Target, a ribosomal protein S18 acetylase RimI-like enzyme from Actinomycetospora: MTGPTITLHDARPDAEPGLGALRGYVGDVIGRMNGRPATDEEIDAFVAESPHGGLVPPEGVFVLALGAEDTVLGCAGLRFVGPGVPDDAAEIKRMWTAPAARGLGVGKALLDDLLRRAREAGRARVVLDTRADLVEARTLYERAGFVEVEPYNANPYAQVWYALDLR

Starting design, a 63-residue minibinder: SFIEIMELYRKNKGILTEEDKQRFFDLIFDIAGGEDADGGEPVSEEELELLRENLQAMIDANQ

The site combined a hydrophobic patch (target Tyr25, Val26, Val29, Met33 and Phe46), a basic cluster (Arg79, Lys93 and Arg94) and a loop bearing Tyr157. The binder's second helix lay across all three, flanked by its first and third helices, while the loop after the second helix reached toward target Met95 and Arg102.

All structures and binding effects here were predicted by computation, not measured. Each variant was made from the best design so far, called the reference, and compared with it.

## Variant 1: Y9H+N54K

Y9H+N54K on the binder sent predicted binding far below the reference. Binder Tyr9 had rested against target Glu49, and binder Asn54 had hydrogen-bonded to target Tyr157. The variant could not be placed reliably on the target, and neither mutation could be blamed alone.

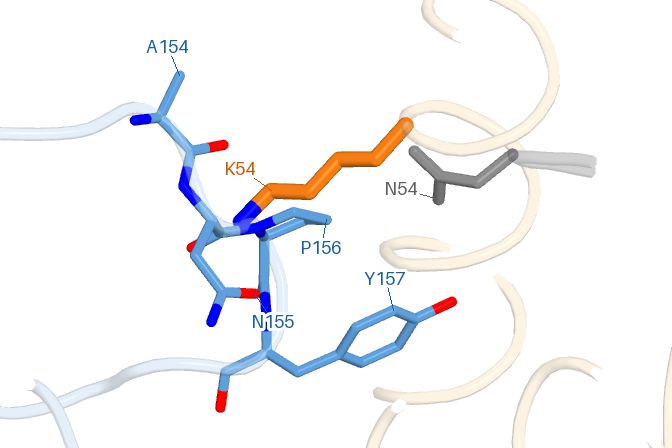
N54K overlaid on the earlier pose near target Asn155, Pro156 and Tyr157, with the old side chain gray, the new one orange and target residues blue. Each close-up shows one of several predicted models, with close polar atoms joined by dashes; the discussion ignores those that don't recur across predictions.

## Variant 2: F25Y+F29E+D36G

With F25Y+F29E+D36G in place, modelled binding was much weaker. Binder Phe25 had lain against target Phe46 and Pro51, Phe29 had occupied the hydrophobic patch, and Asp36 had formed a salt bridge with target Arg102. No dependable pose emerged. Burying a charge at position 29 was a plausible cause, though not an isolated one.

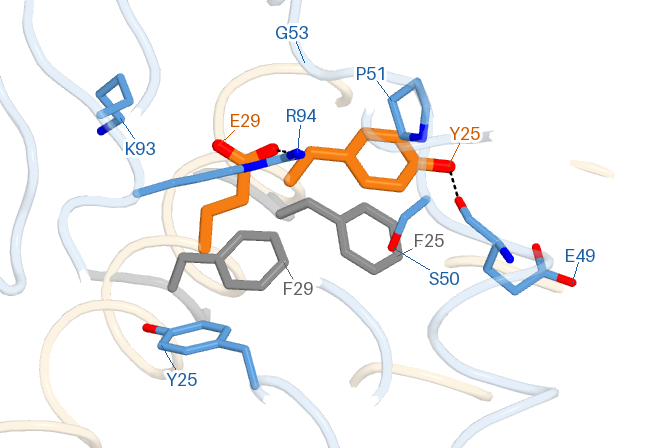
F29E and F25Y with target Tyr25, Glu49, Pro51 and Arg94.

## Variant 3: A32M

The sequence containing A32M was predicted to bind more loosely. Binder Ala32 had fitted against target Val29 and Met33, with its backbone hydrogen-bonded to target Arg32. The new arrangement was uncertain, but methionine probably needed more room than this close approach allowed.

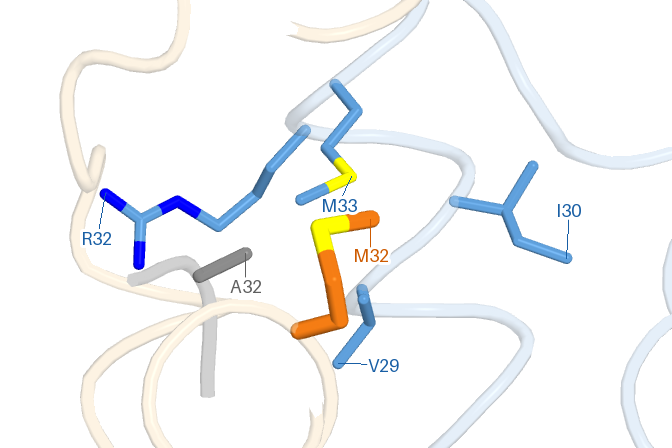
A32M superimposed on the earlier pose beside target Val29, Arg32 and Met33.

## Variant 4: F29Y

F29Y brought computed binding sharply down. Binder Phe29 had nestled among target Tyr25, Val26, Val29, Phe46 and Arg94, and the tyrosine version had no trustworthy placement. Since only a hydroxyl was added, the pocket seemed to lack either the space or a hydrogen-bond partner for it.

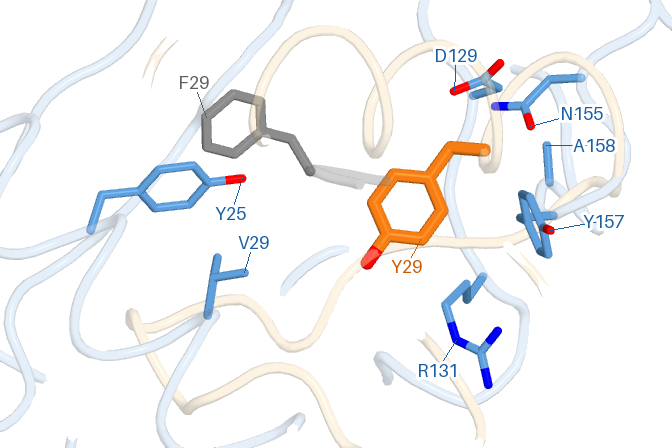
F29Y overlaid on the earlier pose with target Tyr25, Val29, Asp129 and Tyr157.

## Variant 5: Y9R+I28R+D30E

With Y9R+I28R+D30E in place, predicted binding was far weaker. In the reference, binder Tyr9 met target Glu49, binder Ile28 met target Phe46, and binder Asp30 paired with target Lys93. Arginine at 28 may have spoiled a nonpolar contact, but three simultaneous changes and an unresolved pose left the cause open.

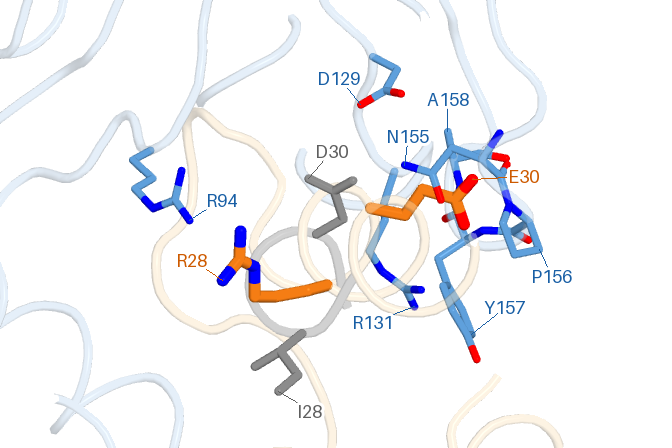
I28R and D30E set onto the earlier pose near target Arg94, Asp129, Asn155 and Tyr157.

## Variant 6: Q22E+E35Q

The sequence containing Q22E+E35Q was predicted to bind more tightly and became the reference. On the second helix, residue 22 shifted from target Gly53 and Pro83 to Pro51. In the loop, Gln35 kept the contact with target Met95 and added Ala137.

Elsewhere, binder Glu47 gained a backbone hydrogen bond to target Tyr157, and binder Asp36 no longer sat near the like charge of target Glu136. Binder Phe2 and Tyr9 lost touch with target Phe46 and Glu49, respectively. Reduced repulsion may have helped, but the credit belonged to the pair.

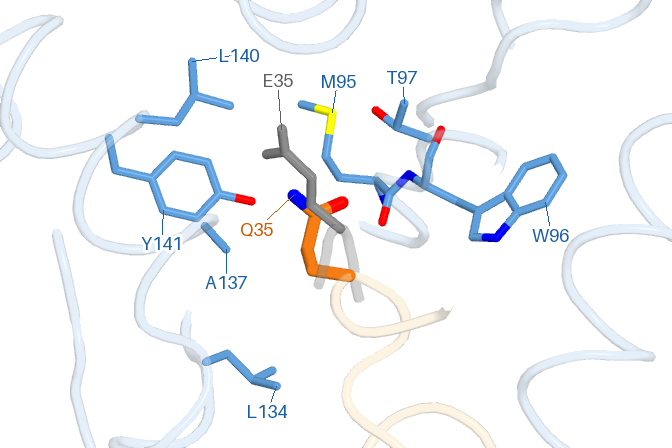
E35Q among target Met95, Trp96, Ala137 and Tyr141.

## Variant 7: L51F

L51F on the binder's third helix lowered predicted binding steeply. Leu51 had hydrogen-bonded to target Tyr157 through its backbone, which phenylalanine could also do, so that contact did not explain the loss. The variant had no reliable pose; the ring may have disturbed how the helix sat.

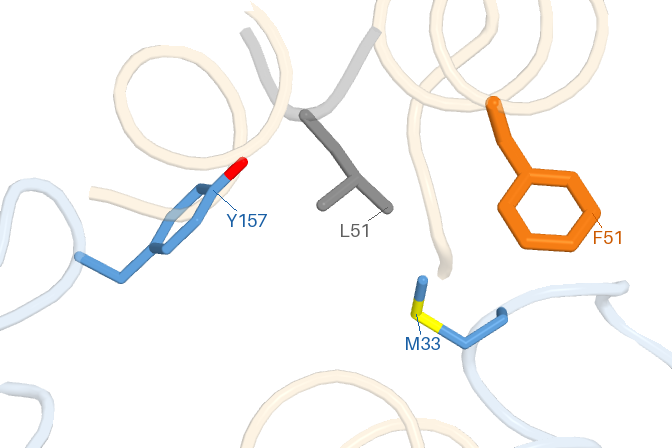
L51F overlaid on the earlier pose with target Met33 and Tyr157.

## Variant 8: D26E+D36E

With D26E+D36E in place, computed binding was much weaker. Binder Asp26 had formed salt bridges with target Arg79 and Arg94, whereas binder Asp36 now only grazed target Arg102. Both charges were preserved, yet no convincing complex resulted. Glutamate's extra methylene might have misaligned the bridges at 26, although that mutation was not tested alone.

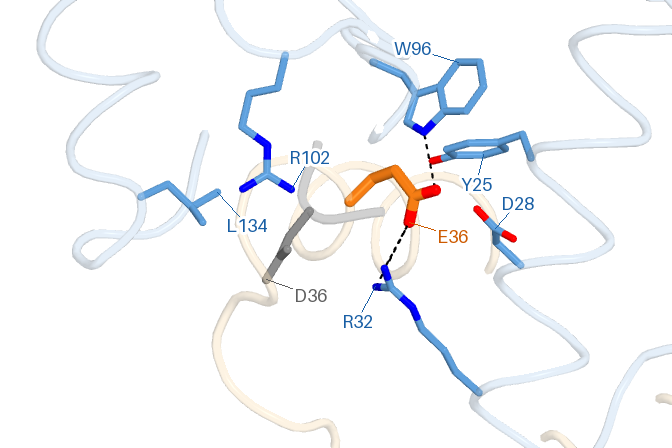
D36E with target Arg32, Trp96 and Arg102.

## Variant 9: D38I+L51M

The sequence containing D38I+L51M was expected to bind far more loosely. Binder Asp38 had leaned on target Pro99, and binder Leu51 had made its backbone bond to target Tyr157. The new contacts could not be established. Another loss involving Leu51 suggested a sensitive position, but the loop mutation could equally have been responsible.

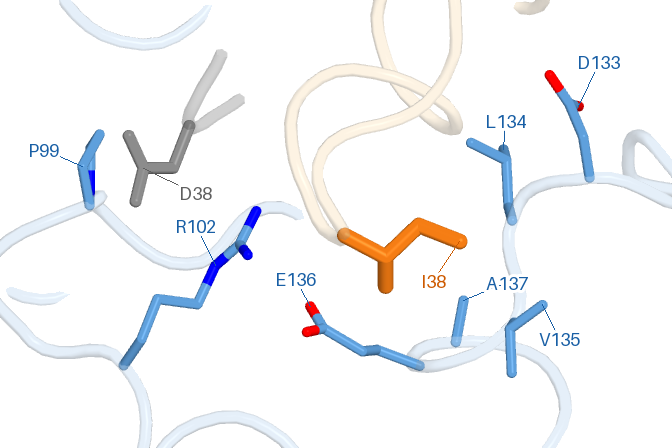
D38I superimposed on the earlier pose near target Pro99, Arg102 and Glu136.

## Variant 10: F25K+P42T

F25K+P42T moved predicted binding down from the reference. Binder Lys25 still lay against target Phe46 and Ser50 and added a hydrogen bond to the Phe46 backbone, but lost the ring's contacts with target Glu49 and Pro51. Binder Thr42 touched target Gly35 just as proline had.

Binder Arg10 also lost its salt bridge to target Glu49, while binder Ile31 and Leu50 gained contacts with target Arg131 and Pro156, respectively. Losing the broad aromatic face at 25 seemed the likelier cause, though a loop loosened by proline's removal remained possible.

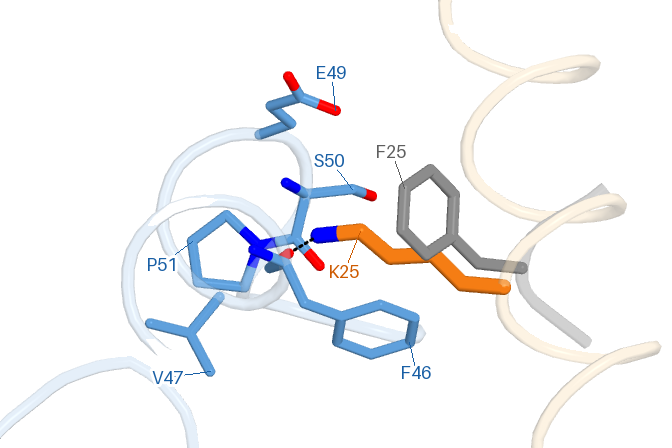
F25K beside target Phe46, Glu49, Ser50 and Pro51.

## Variant 11: A37L

With A37L in place, modelled binding was stronger, and this variant became the reference. In the binder's loop, Ala37 had touched target Pro99. Leucine instead reached target Met95, Trp96 and Ala137, and its backbone hydrogen-bonded to target Arg102.

Its neighbours gained too: Gln35 hydrogen-bonded to target Tyr141, and Asp36 formed a salt bridge with target Arg32 and a backbone bond with target Met95. The larger nonpolar side chain probably filled space that alanine left empty and helped seat the loop.

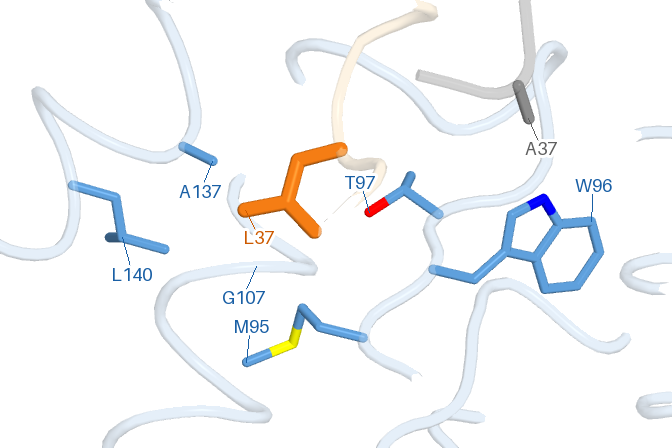
A37L near target Met95, Trp96 and Ala137, with the old binder laid onto the new pose.

## Variant 12: E41K

The sequence containing E41K was predicted to bind much more loosely. Glu41, in the binder's loop, had only brushed target Arg32, too little contact to explain the drop, and the variant's placement was uncertain. Reversing the charge near target Arg32 and Arg36 may have turned a longer-range attraction into repulsion.

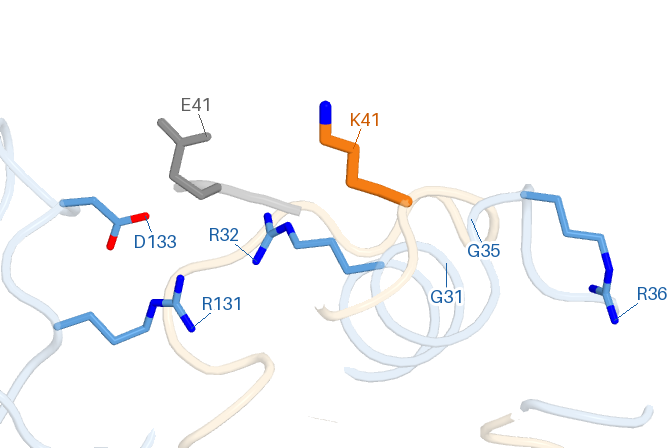
E41K overlaid on the earlier pose near target Arg32, Gly35 and Arg36.

## Variant 13: D30A

D30A left predicted binding about level, and the reference stayed unchanged. Binder Ala30 kept the contact with target Tyr157 but gave up a salt bridge to target Lys93 and a hydrogen bond to target Asn155. It also removed a negative charge from beside target Asp129, which may have offset those losses. Other contacts were traded as well: binder Glu22 gained a salt bridge to target Arg79, while binder Asp36 lost its bridge to target Arg32.

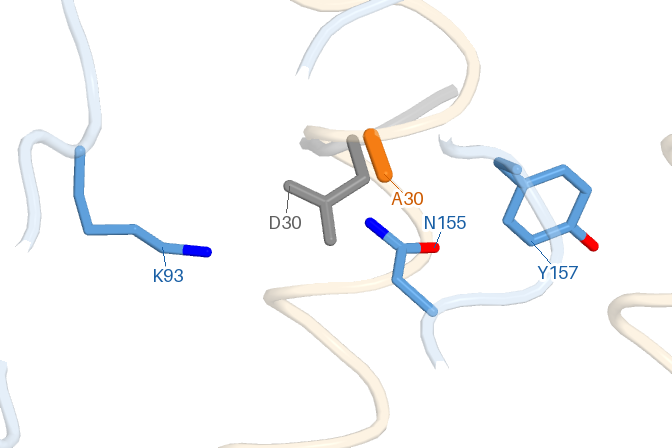
D30A with target Lys93, Asn155 and Tyr157.

## Variant 14: Q35E

With Q35E in place, computed binding was about the same, so Gln35 was retained. It had hydrogen-bonded to target Tyr141 and the backbone of target Ile92, and rested on target Thr130; glutamate merely skimmed target Leu134. Those contacts evidently added little net benefit. This reversal suggested that glutamine was dispensable once Leu37 was present, without settling its role in variant 6.

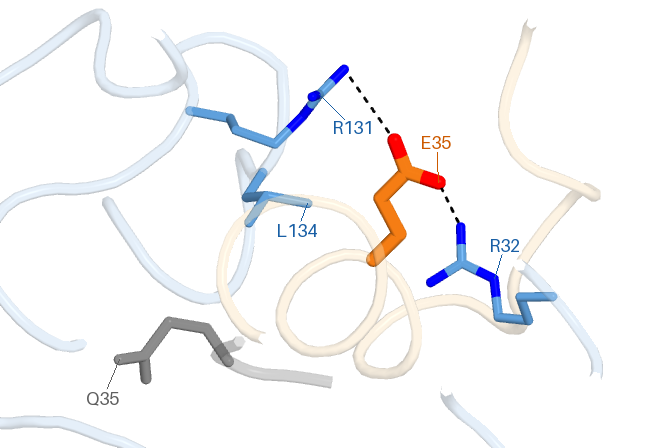
Q35E near target Arg32, Arg131 and Leu134, with the old binder laid onto the new pose.

## Variant 15: F29N+D30E

The sequence containing F29N+D30E was modelled as binding far more loosely. Binder Asn29 hydrogen-bonded to target Tyr25 and still touched target Arg94, but no longer reached target Val26, Val29 or Phe46. Binder Glu30 kept both the bridge to target Lys93 and the proximity to target Asp129. The likelier cause was therefore lost hydrophobic burial at 29, for which a hydrogen bond seemed poor compensation.

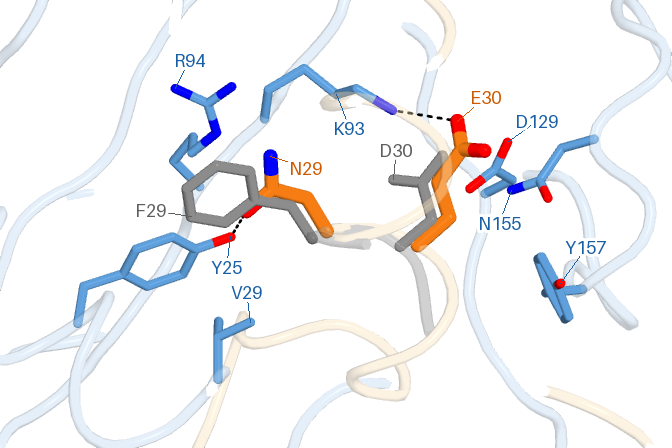
F29N and D30E with target Tyr25, Val29, Lys93 and Asp129.

## Variant 16: F29T+L51Y

F29T+L51Y drove predicted binding far down. It replaced the binder's ring in the hydrophobic patch with a small polar residue, and put an aromatic where Leu51 had bonded through its backbone to target Tyr157. No credible pose was found. Single mutations at both positions had already fared badly, so either could have contributed.

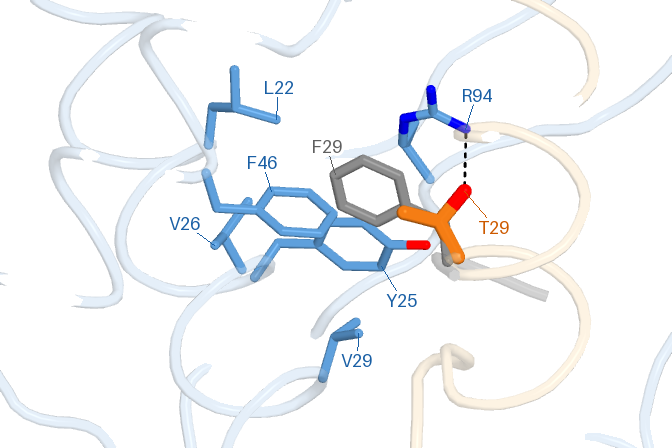
F29T among target Tyr25, Val26, Val29 and Phe46.

## Variant 17: D30A+G39P+E47D

With D30A+G39P+E47D in place, predicted binding was stronger, and all three mutations were kept. Binder Ala30 again retained only the contact with target Tyr157. Where Gly39 had made glancing contact with target Arg32, Arg102 and Leu134, Pro39 settled against target Asp28 and Pro99. Binder Asp47 preserved glutamate's salt bridge to target Arg131 and its contacts with target Tyr157.

The binder's loop also rearranged: Gln35 exchanged its bond to target Tyr141 for a backbone bond to target Thr97, and Asp36 lost its bonds to target Arg32 and Met95. Because D30A alone had been neutral, the gain probably required G39P, E47D or both. Proline stiffening the loop was a reasonable but unproven explanation.

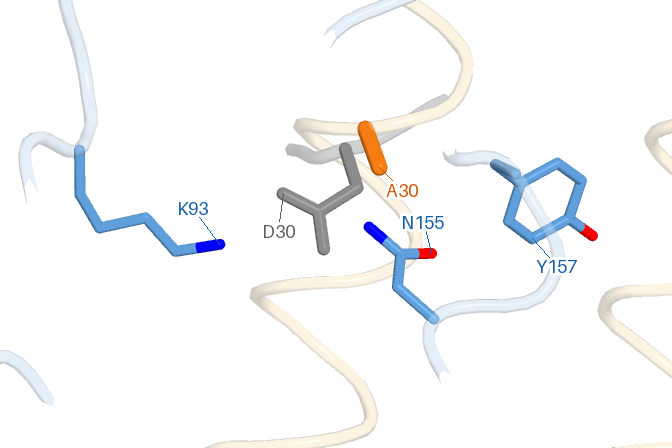
D30A beside target Lys93, Asn155 and Tyr157.

## The final design

Variant 17 was the best overall. It carried Q22E+D30A+E35Q+A37L+G39P+E47D, had a confidently modelled interface, and was predicted to bind far better than the starting design.

Final sequence: SFIEIMELYRKNKGILTEEDKERFFDLIFAIAGGQDLDPGEPVSEEDLELLRENLQAMIDANQ

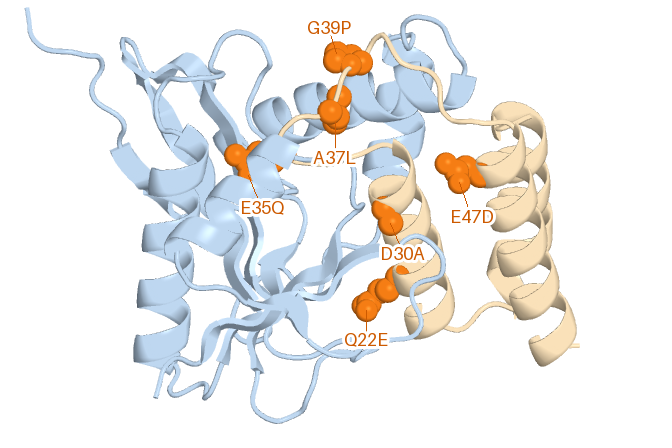
The whole final complex, with the target pale blue, the binder pale orange and side chains that differ from the start as orange spheres.

## What this target wants from a binder

The predictions favored a nonpolar face on the binder's second helix, centred on Phe29 in the target's hydrophobic patch. Every variant that replaced it fared far worse, even with tyrosine. They also favored small Ala32 against target Val29 and Met33. Binder Phe25 and Ile28 against target Phe46, and binder Asp26 paired with target Arg79 and Arg94, looked worth keeping, although each was changed only in combination.

In the binder's loop, hydrophobic Leu37 gave the only gain traced to a single mutation, and it finished against target Tyr25, Asp28, Arg32 and Trp96. Binder Glu22, Pro39 and Asp47 were favored only as members of groups. Position 30 accepted aspartate or alanine and position 35 glutamine or glutamate, so their modelled side-chain bonds were a poor guide to their value.

The predictions argued against polar or charged residues at binder position 29, added bulk at 32, a positive charge at 41 and replacement of Leu51, particularly by an aromatic. Overall, they favored preserving the helix's close hydrophobic fit while adding nonpolar contact from the loop.